User: The target is a tetratricopeptide repeat protein from Actinomycetes, possibly a single domain of it.

Target sequence: MSSSVLEVVVTDNDPTVDRAAVRAVEELALATAVRRADWLSQGYCHLALGLACRELGDHKRARQQLAEGAYILRALGVDTAVPVS

Starting minibinder: MILYFARAMVLLYRMKKGRISPREARREFEEIIREAREYLESIPPEERPPADDSLYNALVDLYEEVFESQ

A model of the two together, with the target as the first chain:
Amino acid sequence: MSSSVLEVVVTDNDPTVDRAAVRAVEELALATAVRRADWLSQGYCHLALGLACRELGDHKRARQQLAEGAYILRALGVDTAVPVS
Amino acid sequence: MILYFARAMVLLYRMKKGRISPREARREFEEIIREAREYLESIPPEERPPADDSLYNALVDLYEEVFESQ
Repeated sequence: MSSSVLEVVVTDNDPTVDRAAVRAVEELALATAVRRADWLSQGYCHLALGLACRELGDHKRARQQLAEGAYILRALGVDTAVPVS
Repeated sequence: MILYFARAMVLLYRMKKGRISPREARREFEEIIREAREYLESIPPEERPPADDSLYNALVDLYEEVFESQ
């Protein structure tokens, strides 16, 4: 019997993700990027949200956020294939 | 820099869910900012991607919005 496996499943399992809490975090993060009036910040904010959603187990939101970020950065001419580190 | 911002967002989610206390969350967020600053300071200013500066400033703004709101 694996209680630690059960805890991991709860953490990694989509059914327990609080989508309202995810949306609240998304709104806060995007509001700060919008206040900076900076499309580059918005594009990268979406990428960061995508990574966060993936870690939280909200894989649908993760794909949507990564796609939005990539779209904005391509429109700005930024090469999203090169890691920024 | 994107990874630091992503870590901060995950942290805020966990605080909102009650998984960590606001005091612990504040401490961890400050640590993320410190690590992000050290990363930026390791890159010559003329070689820094413009997005990294913008994301760092957005990270600090988010911290202030959540913990220092004025």

Reply: All structures and binding effects discussed here come from computation, not from measurement.

User: How would changing A to L at binder position 58 alter the interaction with the target?

Reply: It is predicted to strengthen it, so this candidate becomes the reference, the design that the next substitution builds on. In the binder's third helix, A58 only grazes the target's T32 and R36. Leucine rests against both and also reaches target A33 and S41, while binder F5 gains contact with target C45. The larger nonpolar side chain probably fills space that alanine leaves empty.

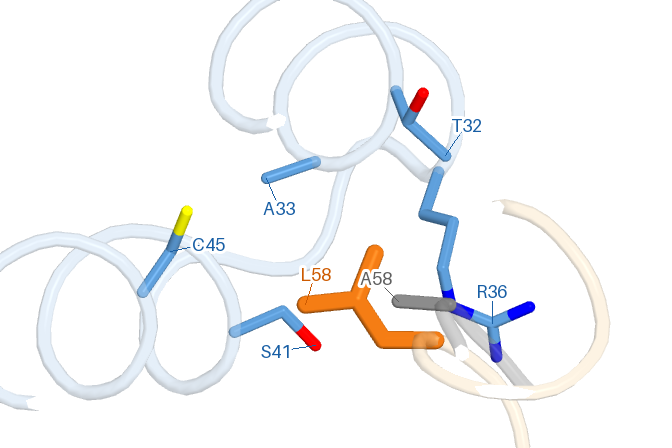
A to L at binder position 58, with the old side chain gray, the new one orange, and target residues T32, A33, R36, S41 and C45 blue. Dashes in these pictures mark polar contacts in a single prediction; the discussion ignores those that don't recur across predictions.

User: Predict the direction in which affinity shifts with M to L at position 9, V to W at position 10 and L to A at position 62 together.

Reply: Sharply downward in the prediction, so the reference stays. There, binder M9 lies against target V25, A29 and L49, binder V10 against target A52, E55 and L56, and binder L62 against target L28 and T32. The candidate cannot be placed reliably on the target. Tryptophan may crowd its site, or the shorter side chains may leave gaps, but no single substitution can be blamed.

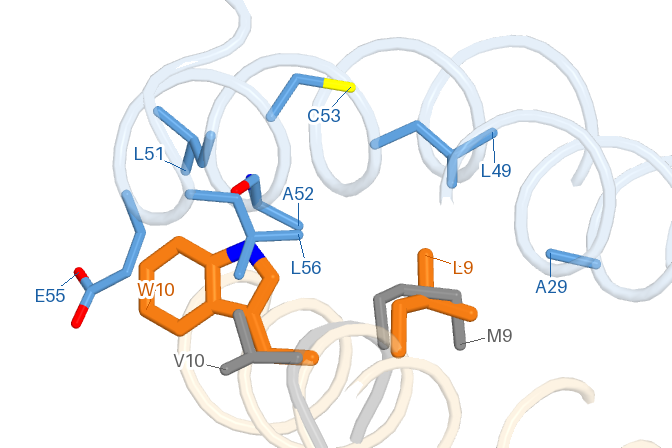
M to L at position 9 and V to W at position 10, overlaid on the earlier design's pose, near target A29, L49, A52, E55 and L56.

User: Does Y to D at position 13 strengthen or weaken the complex?

Reply: It weakens the modelled complex greatly and is dropped. Y13, in the binder's first helix, touches target D18, A21, V22 and L56 and hydrogen bonds to the backbone of D18. With aspartate, no dependable binding arrangement emerges. A short, negatively charged side chain seems a poor match for a largely nonpolar patch beside an acidic residue.

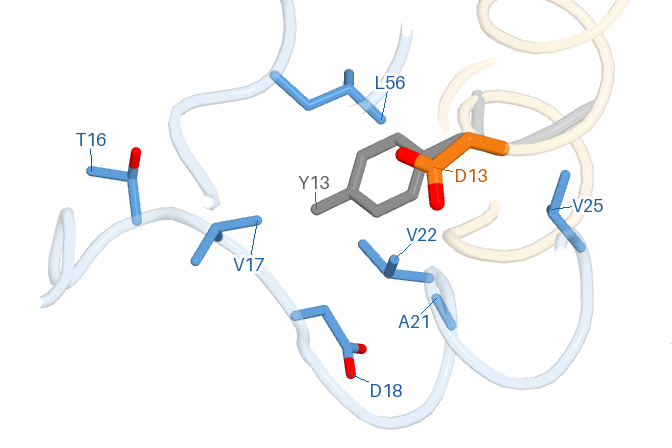
Y to D at position 13, overlaid on the earlier design's pose, with target D18, A21, V22 and L56.

User: How would L to M at position 55 change the interaction?

Reply: It would strengthen it, by this prediction, and the candidate is the new reference. Both side chains lie against the target's Y44. Elsewhere, binder S54 loses its hydrogen bond to target D38, and binder L58 loses touch with target S41. Flexible methionine may settle better against the aromatic ring, but the contacts do not account for the gain.

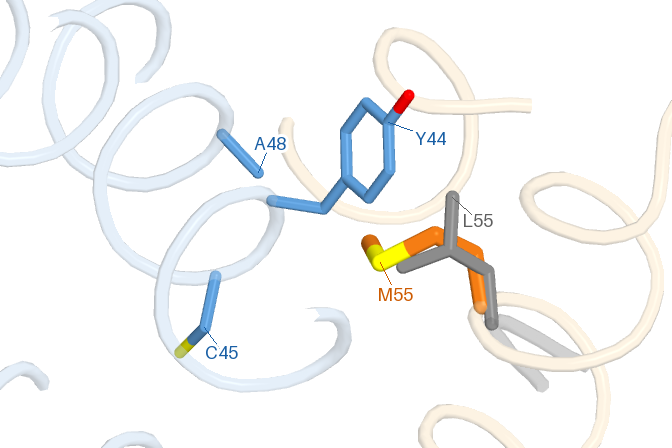
L to M at position 55, with target Y44, C45 and A48.

User: Which way does L to M at position 62 shift affinity?

Reply: Neither way; predicted affinity is about the same, and the reference keeps leucine. Methionine extends the contact from target L28 to A29 and T32. Binder S54 regains its bond to target D38, and binder L58 and E65 pick up target C45 and L28 respectively, while binder M9 loses target A52. Either nonpolar side chain appears to serve here.

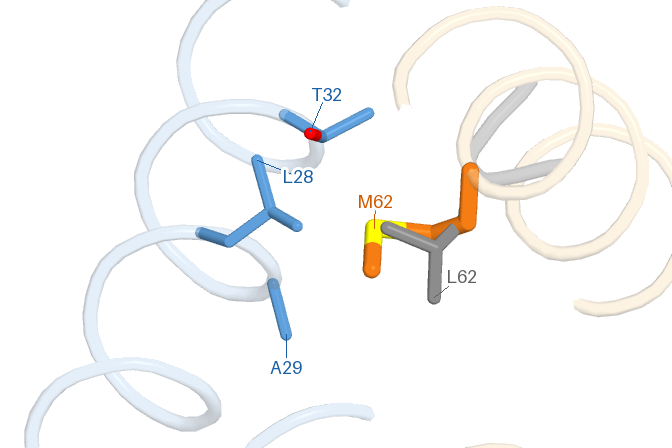
L to M at position 62, with target L28, A29 and T32.

User: Does Y to R at position 13 strengthen or weaken the complex?

Reply: It is computed to weaken it severely, so tyrosine stays. In the reference, binder Y13 nestles among target V17, D18, A21, V22 and L56, with its hydrogen bond to the D18 backbone. Arginine could in principle pair with that aspartate, yet the candidate's placement becomes uncertain. A flexible, charged chain probably cannot replace the ring against these nonpolar residues.

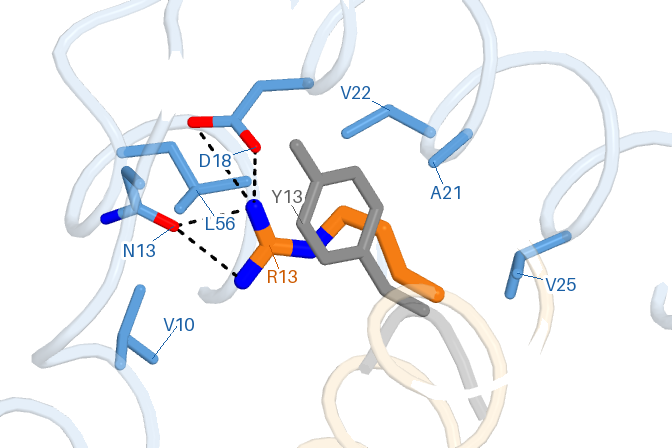
Y to R at position 13, with target D18, A21, V22 and L56.

User: How would Y to W at position 13 change the interaction?

Reply: It would weaken it considerably in the model, and the reference stands. Tryptophan still meets target A21, V22 and L56, but gives up V17, D18 and the backbone hydrogen bond. Being aromatic is apparently not enough: the site seems to suit tyrosine's particular shape and the hydroxyl at its tip.

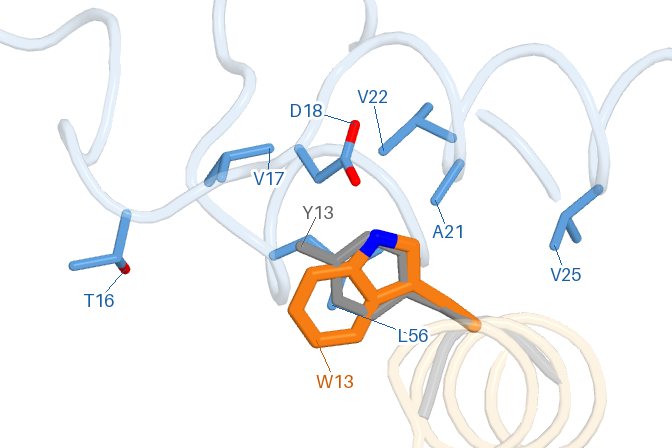
Y to W at position 13, with target V17, D18, A21, V22 and L56.

User: Predict the shift in affinity from combining A to Y at position 6, L to R at position 58 and E to Y at position 65.

Reply: Downward; affinity likely drops a long way, and none of these is kept. In the reference, binder A6 sits against target A48 and A52, binder L58 touches target T32, A33 and R36, and binder E65 forms a salt bridge with target R35. The candidate has no trustworthy docked position. It adds bulk at a close approach, puts a positive charge beside target R36 and removes a charge pair, any of which could contribute.

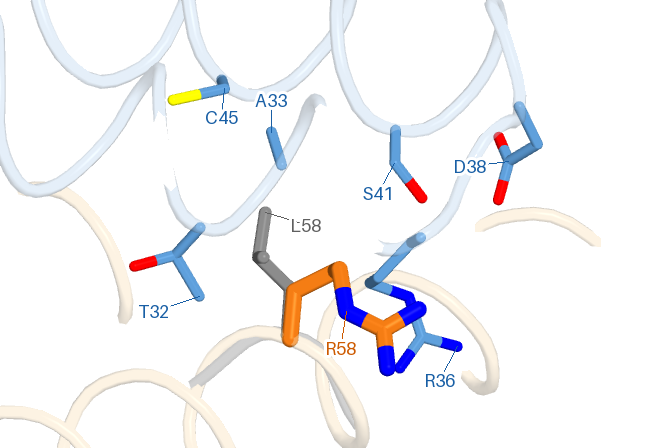
L to R at position 58, overlaid on the earlier design's pose, with target T32, A33, R36, D38 and S41.

User: Does N to D at position 57 strengthen or weaken the complex?

Reply: It does neither to any clear extent in the prediction, so the reference keeps asparagine. Binder N57 only brushes target R36, whereas aspartate forms a salt bridge with it. Charge pairs exposed to water often bring little net benefit, which may be the case here.

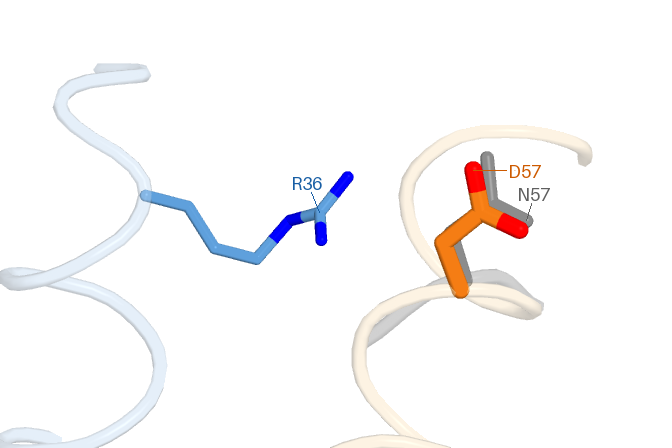
N to D at position 57, with target R36.

User: How would Y to H at position 13 change the interaction?

Reply: It is predicted to weaken it drastically and is not adopted. The model no longer settles on a convincing pose. Histidine is smaller and more polar than tyrosine, and plausibly cannot both cover target A21, V22 and L56 and reach the D18 backbone. As with the other replacements here, tyrosine's fit seems hard to reproduce.

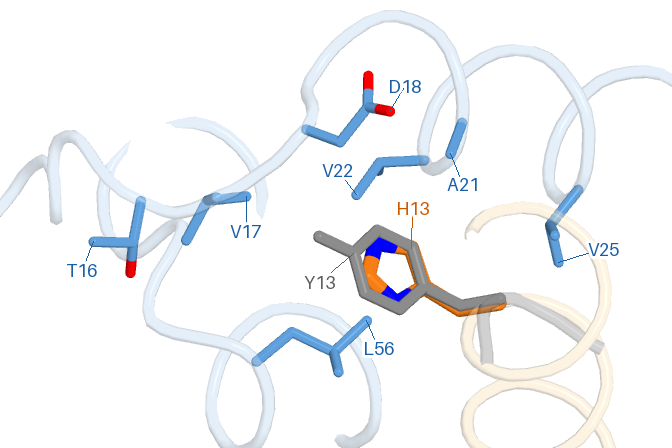
Y to H at position 13, with target V17, D18, A21, V22 and L56.

User: In which direction does R to Q at position 14 move affinity?

Reply: In neither; affinity is likely unchanged, and arginine is retained. Binder R14 has only a glancing contact with target E55 in the reference, and glutamine has an equally faint one with target L56. This position seems peripheral, so losing its charge costs little.

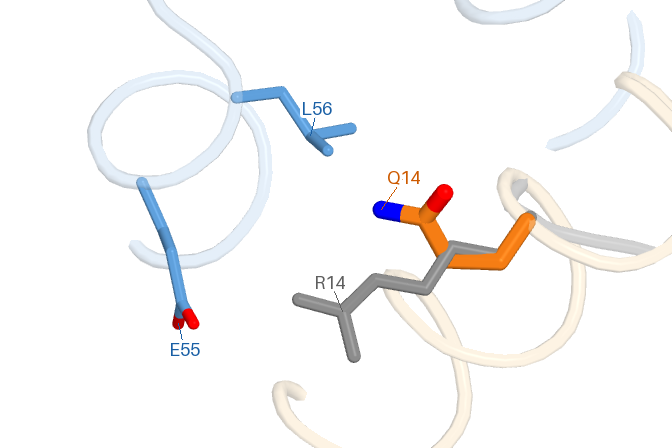
R to Q at position 14, with target E55 and L56.

User: Does L to F at position 58 strengthen or weaken the complex?

Reply: It weakens the predicted complex, so leucine remains. Phenylalanine keeps target T32, A33 and R36 and adds S41 and C45. Binder S54 gains hydrogen bonds to target D38 and S41, and binder M9 reaches target A48, but binder F5 loses target C45. The added contacts do not explain the decline. Perhaps the site has room for more than alanine but accommodates a rigid ring less comfortably than leucine.

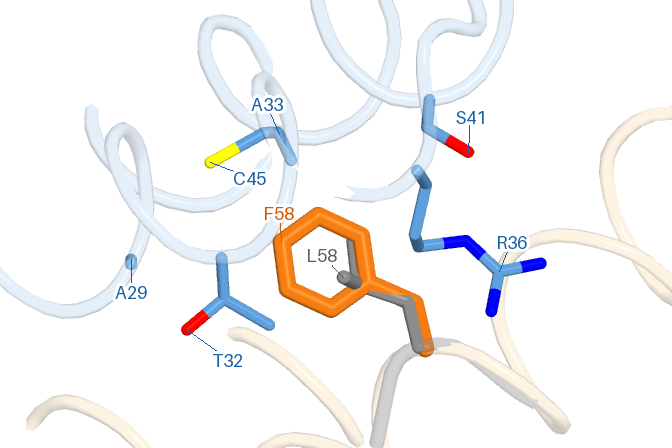
L to F at position 58, with target T32, A33, R36, S41 and C45.

User: How would K to L at position 16 change the interaction?

Reply: It likely wouldn't change it, and the reference is unaltered. Binder K16 leans on target A24, while leucine only skims target A21, A24 and V25. A nonpolar side chain suits that surface chemically, but this one may sit too loosely to add anything.

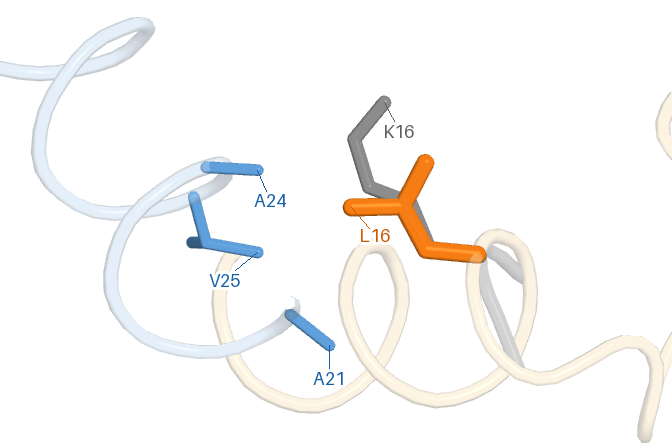
K to L at position 16, with target A21, A24 and V25.

User: Predict the direction in which F to L at position 5 shifts affinity.

Reply: Upward; affinity likely rises, and this candidate takes over as the reference. Binder F5 touches target A29, C45 and A48, whereas leucine keeps only A48. Its neighbours adjust: binder I2 trades target Y44 for L51, binder M9 trades target V25 and A52 for A48, and binder L58 reaches target C45. The smaller side chain may let the helices seat better, though the contacts alone do not establish that.

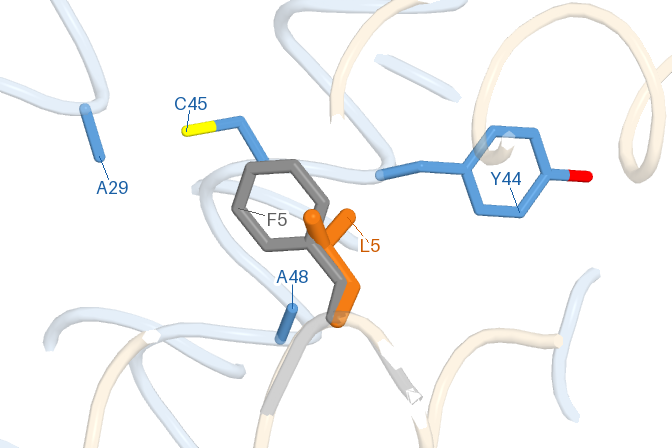
F to L at position 5, with target A29, Y44, C45 and A48.

User: Do V to I at position 10, K to F at position 16 and D to V at position 53 together strengthen or weaken the complex?

Reply: They strengthen it in the prediction, and all carry into the new reference. Binder I10 meets target A52, E55 and L56, just as valine does. Binder F16 spreads from target A24 to V25 and L28, and neither residue at binder position 53 touches the target consistently. Binder M9 regains target V25 as binder L12 loses it, and binder Y13 picks up target V17. Wider nonpolar coverage may help, but the credit belongs to the set, since none of these substitutions is tested alone.

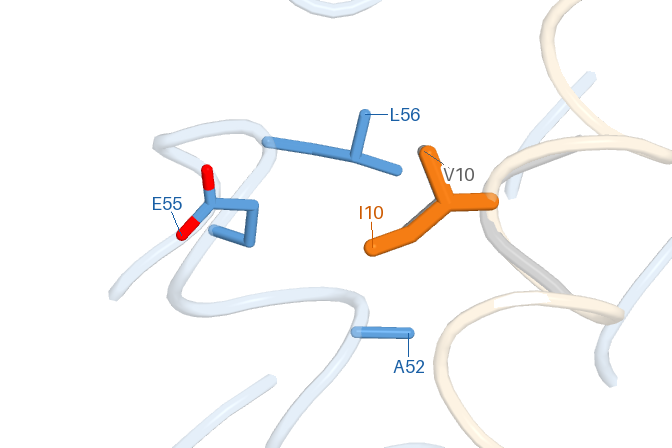
V to I at position 10, with target A52, E55 and L56.

User: How would Y to F at position 56 change the interaction?

Reply: It likely wouldn't change it, so the reference keeps tyrosine. Neither side chain at this binder position makes lasting contact with the target, which presumably is why removing the hydroxyl matters so little.

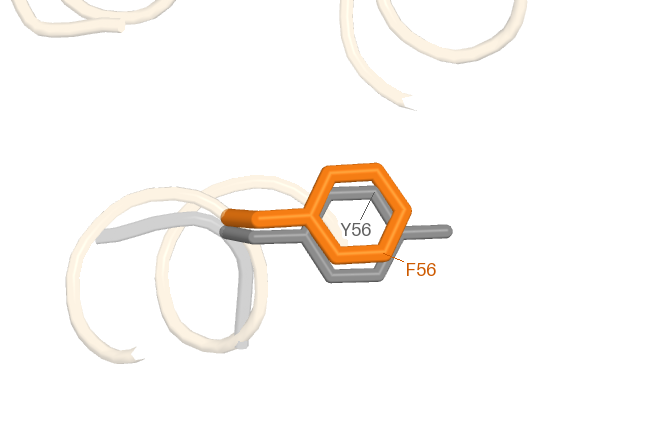
Y to F at position 56, with no target residue near enough to be drawn.

User: Which way does N to D at position 57 shift affinity in the current reference?

Reply: Neither way; expected affinity again holds about level, and asparagine stays. Aspartate once more turns a marginal contact with target R36 into a salt bridge. Binder D61 already pairs with that arginine, so another acidic partner may have little to offer.

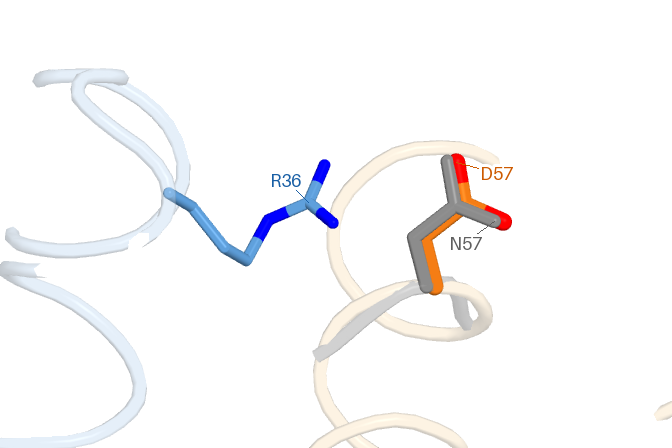
N to D at position 57, with target R36.

User: Which design comes out best, and what does this target want from a binder?

Reply: The best is the current reference, with L5, I10, F16, V53, M55 and L58 as its changes from the start. It is predicted to bind far better than the starting design, with a confidently modelled interface.

Its sequence: MILYLARAMILLYRMFKGRISPREARREFEEIIREAREYLESIPPEERPPADVSMYNLLVDLYEEVFESQ

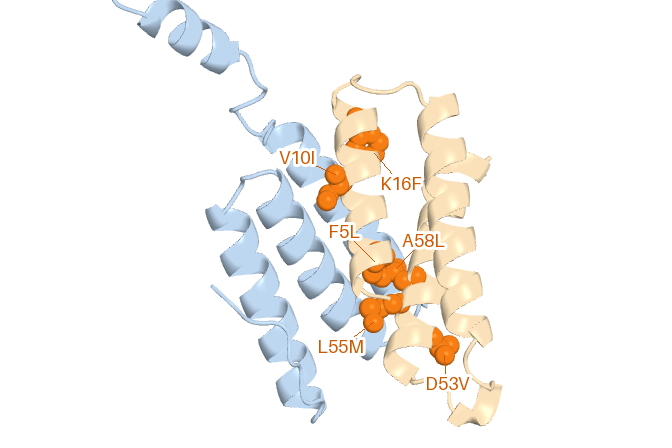
The whole final complex, with the target pale blue, the binder pale orange and side chains that differ from the start as orange spheres.

The predictions favor a largely nonpolar interface built from the binder's first and third helices. In the first, they strongly favor tyrosine at position 13, against target V17, A21, V22 and L56 and hydrogen bonded to the D18 backbone. They prefer leucine to phenylalanine at position 5, beside target A48. Binder I2, M9, I10 and F16 extend the nonpolar face, though their individual contributions are unresolved.

In the third helix, the predictions favor methionine at position 55 against target Y44, and leucine at position 58 among target T32, A33, R36 and C45. Position 62 accepts leucine or methionine against target L28. Binder D61 and E65 pair with target R36 and R35, while an added charge at position 57 or a lost one at position 14 makes little computed difference.

The predictions argue against aspartate, arginine, tryptophan or histidine at position 13, and against alanine or phenylalanine at position 58. They also disfavor the combination of L9, W10 and A62, and that of Y6, R58 and Y65. Overall, they appear to reward side chains sized to their sites more than extra contacts alone.